# Editing a nanobody against the ribonuclease VapC

The target was the ribonuclease VapC from Brevundimonas. The site was largely helical, mixing hydrophobic side chains with charged ones, and the binder was a nanobody.

Target sequence: MKWLLDTNAFSEPGRARPDAGFADWFERTDEADMVLSVVTIGEMDRGLALMAEGARKIRLEAINRGALQAFDGHILPIDLRTARLWGDLSARLKADGLNFGVPDEMIAATALQHGLTVVSRDRRPFDASGCRVLSPWSE

Starting nanobody: QVQLQESGGGLVQAGGSLRLSCAASGSISRFAARGWYRQAPGKQREFVAISAGGYEKYAGSVKGRFTISRDNAKNTVYLQMNSLEPEDTAVYYCNVMSLIYEYWGQGTQVTVSA

Co-folded model of the target and the binder:
């Protein structure tokens, strides 16, 4: 397990032209090394719940449900250790005048807990949190 | 890099059955969703069925009559269509949607005569 994918990776489906950098990275990277946070699952479910009914929602719901099953054993929980790491991280960010919100900070804490590299289009919350970050998006 | 080929369409009388197949050339991510859509003349393309992992969903108009399934060894998704009605007449399209691409087949004609 090497790569903690942020929720932004799941914004690519259904795009007319997916980002070439992300697509290249995704195709050359072993899917067995990819993991998700339970926070990402919750954000995806929230996004779907807010969408209007229609063909796009049906396809994205299927992608999200398929990801849940394909990532079986690769979805990391928020446990007591994660929560303690987040507490320290949140305080350090606040001392620096930063606040990225609980979802991004919990994903950062998960990456720190497990020694993972965060794959994200928006690297700023994760760089500030002291994570290793890969941002393969070209634009 | 993935191409989709539908087959199994044709002419059938009302009440009959057909099984559509969609074979994929090339590797499909385990995260991908596979589905069937249809378009009748003068209408917009509409959702029929979709599968991802063990998840399945059907349009209300086909629920209980159509079944989506797949054979991973053959890289093929199927649509079993039972109790066909003239309103099911359409070009049926296979769709694969991955995290990075969406692929469509060329379509196969299904015609249900009264």
């Amino acid at each position: 397990m090497k790569w903690l994918l942020d929720t932004n990776a799941f914004s690519e489906p259904g795009r007319a032209r997916p980002d070439a950098g992300f697509a290249d990275w995704f195709e050359r990277t072993d899917e067995a090394d990819m993991v998700l946070s339970v926070v990402t699952i919750g954000e995806m479910d929230r996004g779907l719940a807010l969408m209007a009914e229609g063909a796009r929602k049906i396809r994205l719901e299927a992608i999200n449900r398929g990801a849940l099953q394909a990532f079986d054993g690769h979805i990391l929980p928020i446990d007591l250790r994660t929560a303690r790491l987040w507490g320290d991280l949140s305080a350090r960010l606040k001392a620096d005048g930063l606040n990225f919100g609980v979802p991004d900070e919990m994903i950062a804490a998960t990456a720190l807990q497990h020694g993972l590299t965060v794959v994200s289009r928006d690297r700023r919350p994760f760089d500030a949190s002291g994570c290793r970050v890969l941002s393969p998006w070209s634009e | 890099q993935v191409q989709l080929q539908e087959s199994g369409g044709g002419l059938v009388q009302a009440g009959g059955s057909l099984r559509l197949s969609c074979a994929a050339s090339g590797s499909i991510s385990r995260f991908a969703a596979r589905g069937w859509y249809r378009q009748a003349p003068g209408k917009q393309r509409e959702f029929v069925a979709i599968s991802a992992g063990g998840y399945e969903k059907y349009a209300g108009s086909v629920k209980g009559r159509f079944t989506i399934s797949r054979d991973n060894a053959k890289n093929t998704v199927y649509l079993q269509m039972n109790s066909l009605e003239p309103e099911d007449t359409a070009v049926y399209y296979c769709n694969v949607m991955s995290l990075i691409y969406e692929y469509w087949g060329q379509g196969t004609q299904v015609t249900v005569s009264a």

Residues are numbered sequentially along each chain, without an antibody numbering scheme. Every structure and binding effect described here was computed, not measured. Each mutant was compared with the working design, the best found up to that point.

## 1. M97N

M97N was predicted to impair binding. In the binder's CDR3, Met97 had rested against the target's Pro13, Gly14, Arg59 and Ile63, whereas asparagine only grazed them. A short polar side chain probably filled this largely nonpolar spot poorly, and Met97 stayed.

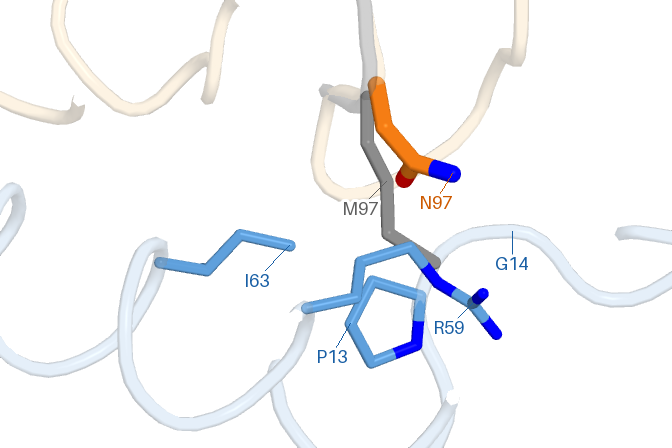
M97N beside the target's Pro13, Gly14, Arg59 and Ile63, with the old side chain gray, the new one orange and target residues blue. These views use one predicted model apiece and draw its polar contacts as dashes; the text goes by what most predictions agree on, which may be fewer bonds.

## 2. I100V + E102D

Shortening two CDR3 side chains with I100V + E102D was predicted to improve binding. Val100 kept isoleucine's contacts with the target's Phe22, Ala23 and Phe26, though not Glu27, and Asp102 preserved the salt bridge to the target's Arg59. These similar contacts did not explain the gain, and neither edit could be credited alone. Both entered the working design.

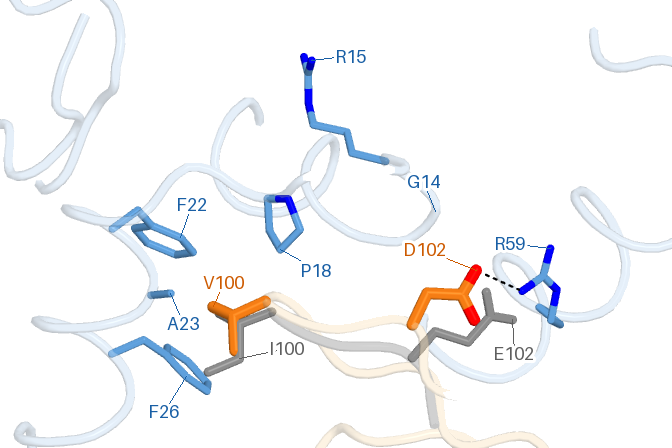
I100V + E102D with the target's Phe22, Ala23, Phe26 and Arg59.

## 3. F31Y + A52L + N95D

The mutant F31Y + A52L + N95D was predicted to bind far more weakly. The pose shifted. In CDR1, Tyr31 left the target's Phe26, Glu31, Ala67 and Phe71 for Gln69 and Ala70, while CDR2 residue 52 moved from the target's Ala62 to Arg65 and Gly66. The binder's Arg30 lost its hold on the target's Glu31. A new salt bridge from CDR3 Asp95 to the target's Arg59 evidently did not compensate, and the edits were discarded.

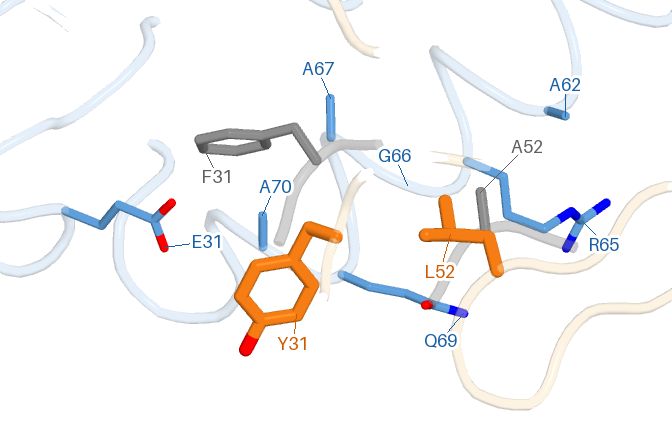
F31Y + A52L near the target's Glu31, Ala62, Arg65, Gly66, Gln69 and Ala70.

## 4. M97L

With M97L, the nanobody was predicted to bind more tightly. Like methionine, Leu97 lay against the target's Pro13, Arg59 and Ile63. The binder's Tyr37 and Asn95 gained hydrogen bonds to that arginine, although its Arg30 lost a salt bridge to the target's Glu31. Leucine, less flexible but still hydrophobic, may have settled the packing around Arg59. It was carried forward.

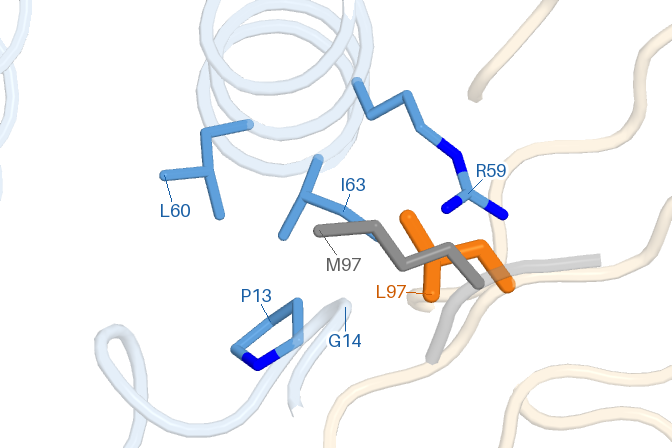
M97L among the target's Pro13, Arg59 and Ile63.

## 5. S29Y + R30D + Y101M

S29Y + R30D + Y101M was predicted to impair binding. In CDR1, Tyr29 traded serine's hydrogen bond with the target's Glu31 for one to the Phe26 backbone. Arg30 had engaged the target's Glu31 and Ala70, but Asp30 made no lasting contact, plausibly because like charges repel. In CDR3, Met101 lost tyrosine's faint contact with the target's Glu27. None of the edits was kept.

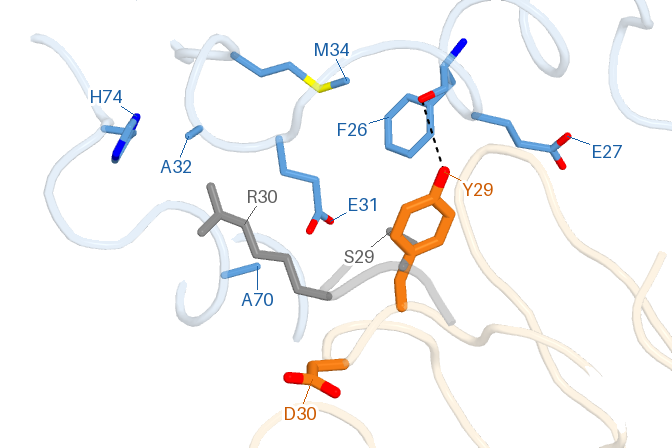
S29Y + R30D near the target's Phe26, Glu31 and Ala70.

## 6. I50Q

The CDR2 edit I50Q was predicted to weaken binding. Glutamine still touched the target's Ala62, but the binder's Ser29 and Arg30 lost their hydrogen bonds to the target's Glu31. A polar amide against alanine may have changed how the nanobody sat, with effects reaching CDR1. Ile50 was retained.

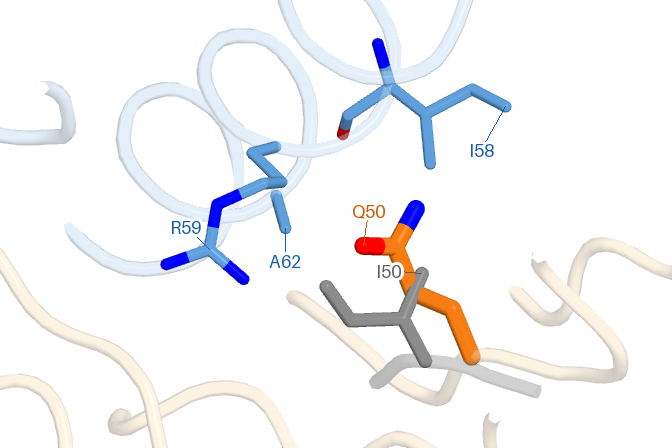
I50Q beside the target's Ile58, Arg59 and Ala62.

## 7. F31Y

On its own, F31Y was predicted to impair binding. The binder's Phe31 had nestled against the target's Phe26, Glu31, Met34, Ala70 and Phe71. Tyrosine kept only Ala70 and lay toward Gly66 and Gln69, and the binder's Arg30 again let go of the target's Glu31. The added hydroxyl probably suited this hydrophobic pocket poorly, which may also explain part of mutant 3's loss. The edit was dropped.

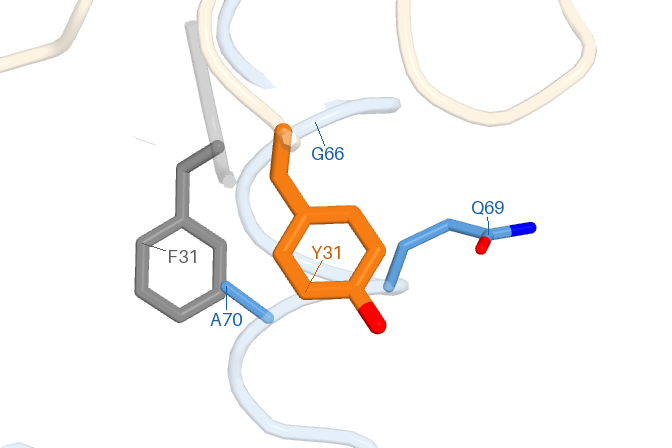
F31Y with the target's Gly66, Gln69 and Ala70, the old binder laid onto the new pose.

## 8. L97K + V100L

For L97K + V100L, binding was predicted to be far weaker. No reliable pose emerged, so the new contacts could not be read. Lysine put a positive charge where the binder's Leu97 had met the target's Pro13, Arg59 and Ile63, a likely liability. The larger leucine might also have crowded Val100's place beside the target's Phe22 and Phe26. Both edits were set aside.

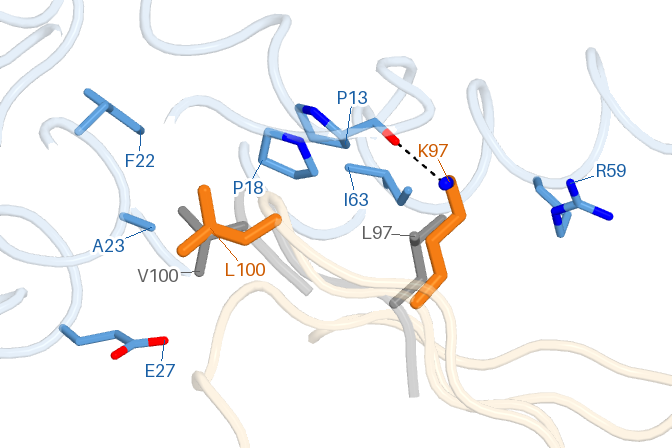
L97K + V100L with the target's Pro13, Phe22, Ala23, Arg59 and Ile63.

## 9. A33G

A33G was predicted to impair binding severely. In CDR1, Ala33 had pressed against the target's Ile63, which glycine scarcely reached. That small contact change hardly explained so large an effect, and glycine's extra backbone freedom may also have loosened the loop. The alanine stayed.

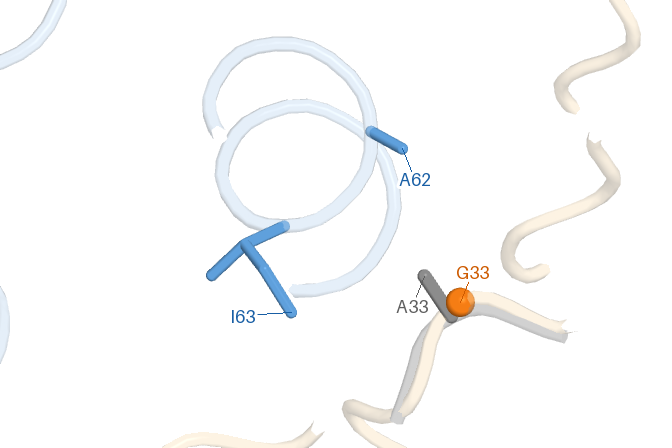
A33G opposite the target's Ala62 and Ile63.

## 10. F31V + G54D + K57H

Together, F31V + G54D + K57H were predicted to improve binding. The binder's Val31 made a smaller, still hydrophobic contact with the target's Ala67 and Phe71. Its neighbor Arg30 formed a salt bridge with the target's Glu31 while giving up some other contacts. In CDR2, Asp54 kept the backbone hydrogen bond to the target's Gln69 and added packing there, and His57 touched the target's Ile58 as lysine had. The edits could not be separated, and all three joined the working design.

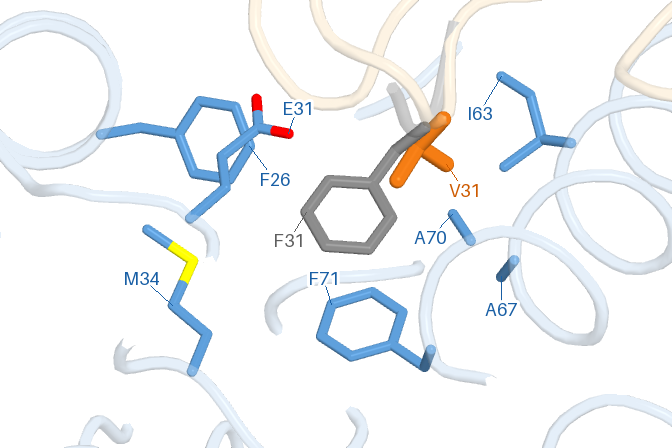
F31V with the target's Phe26, Glu31, Met34, Ala67, Ala70 and Phe71.

## 11. V31L + D54A + S98P

The combination V31L + D54A + S98P was predicted to bind much more weakly. It gave no trustworthy pose. Leucine enlarged the binder side chain facing the target's Ala67 and Phe71, and alanine shortened the one facing Gln69. In CDR3, Ser98 had only brushed the target, but proline restricts the backbone and could have distorted the loop. The cause remained uncertain, and the working design was unchanged.

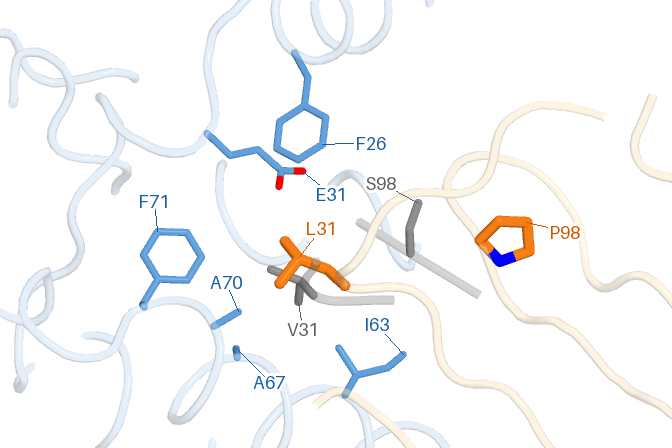
V31L + S98P near the target's Ile63, Ala67 and Phe71.

## 12. G53P

Binding was predicted to weaken with G53P. In CDR2, Gly53 had hardly met the target's Gln69, whereas proline leaned on Gly66 and Gln69. However, the binder's Asp54 lost its backbone hydrogen bond to Gln69, and its Ala33 slid from the target's Ile63 to Ala62. The rigid ring probably reshaped the turn, so glycine was kept.

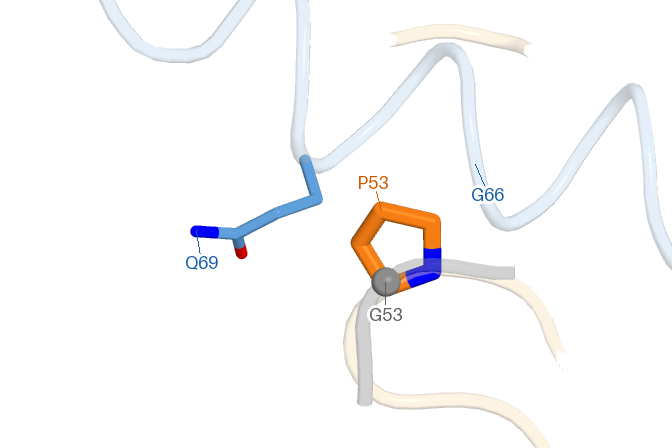
G53P beside the target's Gly66 and Gln69.

## 13. H57R + D102E

H57R + D102E was predicted to impair binding. The binder's Arg57 kept the contact with the target's Ile58 and added a salt bridge to Glu61, while its Glu102 still paired with the target's Arg59. Elsewhere, the binder's Ala33, Asn95 and Leu99 lost contacts with the target's Ile63, Arg59 and Pro13, respectively. The longer side chains may have nudged the central packing out of place. Neither was adopted.

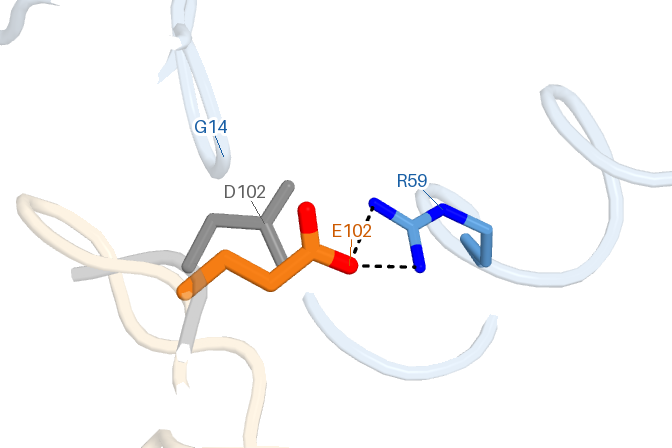
D102E with the target's Gly14 and Arg59.

## 14. S98L

The S98L mutant was predicted to bind far more weakly. The binder's Ser98 had lightly touched the target's Pro13 and Ile63, and leucine found no stable partner. The binder's Leu99 lost the target's Pro13, and its Val100 lost Phe26. Added bulk apparently rearranged CDR3, so a residue with little contact could still matter for loop shape. Serine remained.

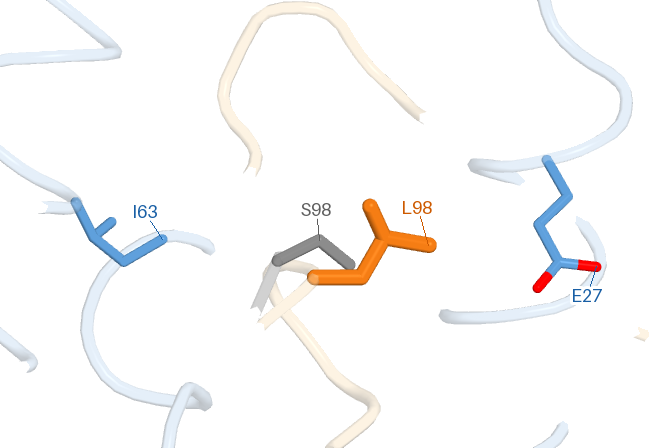
S98L near the target's Glu27 and Ile63.

## 15. V31W + Y55W

Introducing tryptophans with V31W + Y55W was predicted to impair binding. The binder's Trp31 extended valine's contacts to the target's Phe10, Phe26, Gly66 and Ala70, and CDR2 Trp55 added Glu61 to tyrosine's Ala62 and Arg65. Yet the binder's Ser29, Ala33 and Ile50 lost packing against the target's Phe26, Ile63 and Arg59, respectively. The large rings may have propped the surfaces apart, and both were rejected.

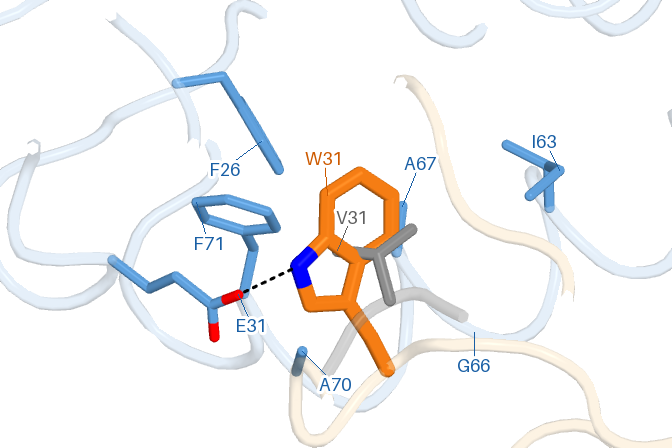
V31W among the target's Phe26, Gly66, Ala67, Ala70 and Phe71.

## What the target wanted from a binder

The best design was mutant 10, carrying F31V + G54D + K57H + M97L + I100V + E102D. It was predicted to bind far more tightly than the starting nanobody, with a confidently modelled interface.

Final nanobody: QVQLQESGGGLVQAGGSLRLSCAASGSISRVAARGWYRQAPGKQREFVAISAGDYEHYAGSVKGRFTISRDNAKNTVYLQMNSLEPEDTAVYYCNVLSLVYDYWGQGTQVTVSA

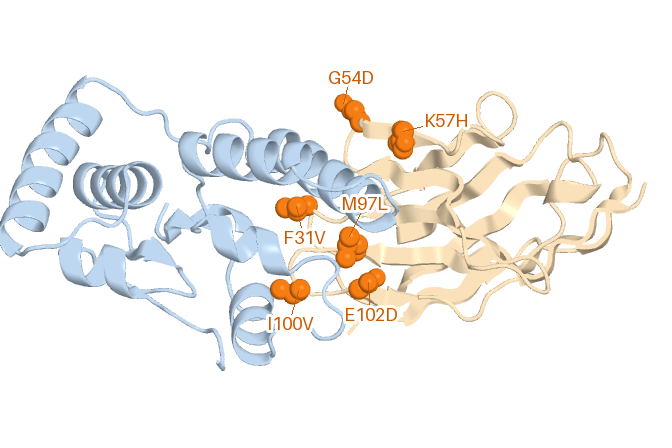
The final complex, with the target pale blue, the binder pale orange and side chains that differ from the start as orange spheres.

The predictions favored a hydrophobic center of modestly sized side chains. The binder's Leu97 and Ala33 covered the target's Ile63, its Leu99 and Val100 met the patch around Phe26, its Ile50 faced Ala62, and its Val31 touched Ala67 and Phe71.

Polar partners completed the favored interface. The binder's Tyr37, Asn95 and Asp102 held the target's Arg59, its Ser29 and Arg30 engaged Glu31, and the backbone of its Asp54 bonded to Gln69.

The predictions argued against polar replacements at binder positions 50 and 97, tyrosine at 31, glycine at 33, proline at 53 and leucine at 98. Aspartate at 30, proline at 98 and tryptophan at 31 or 55 were also suspect, though tested only in combinations. Extra salt bridges and larger rings brought no predicted gain when existing contacts were lost along the way.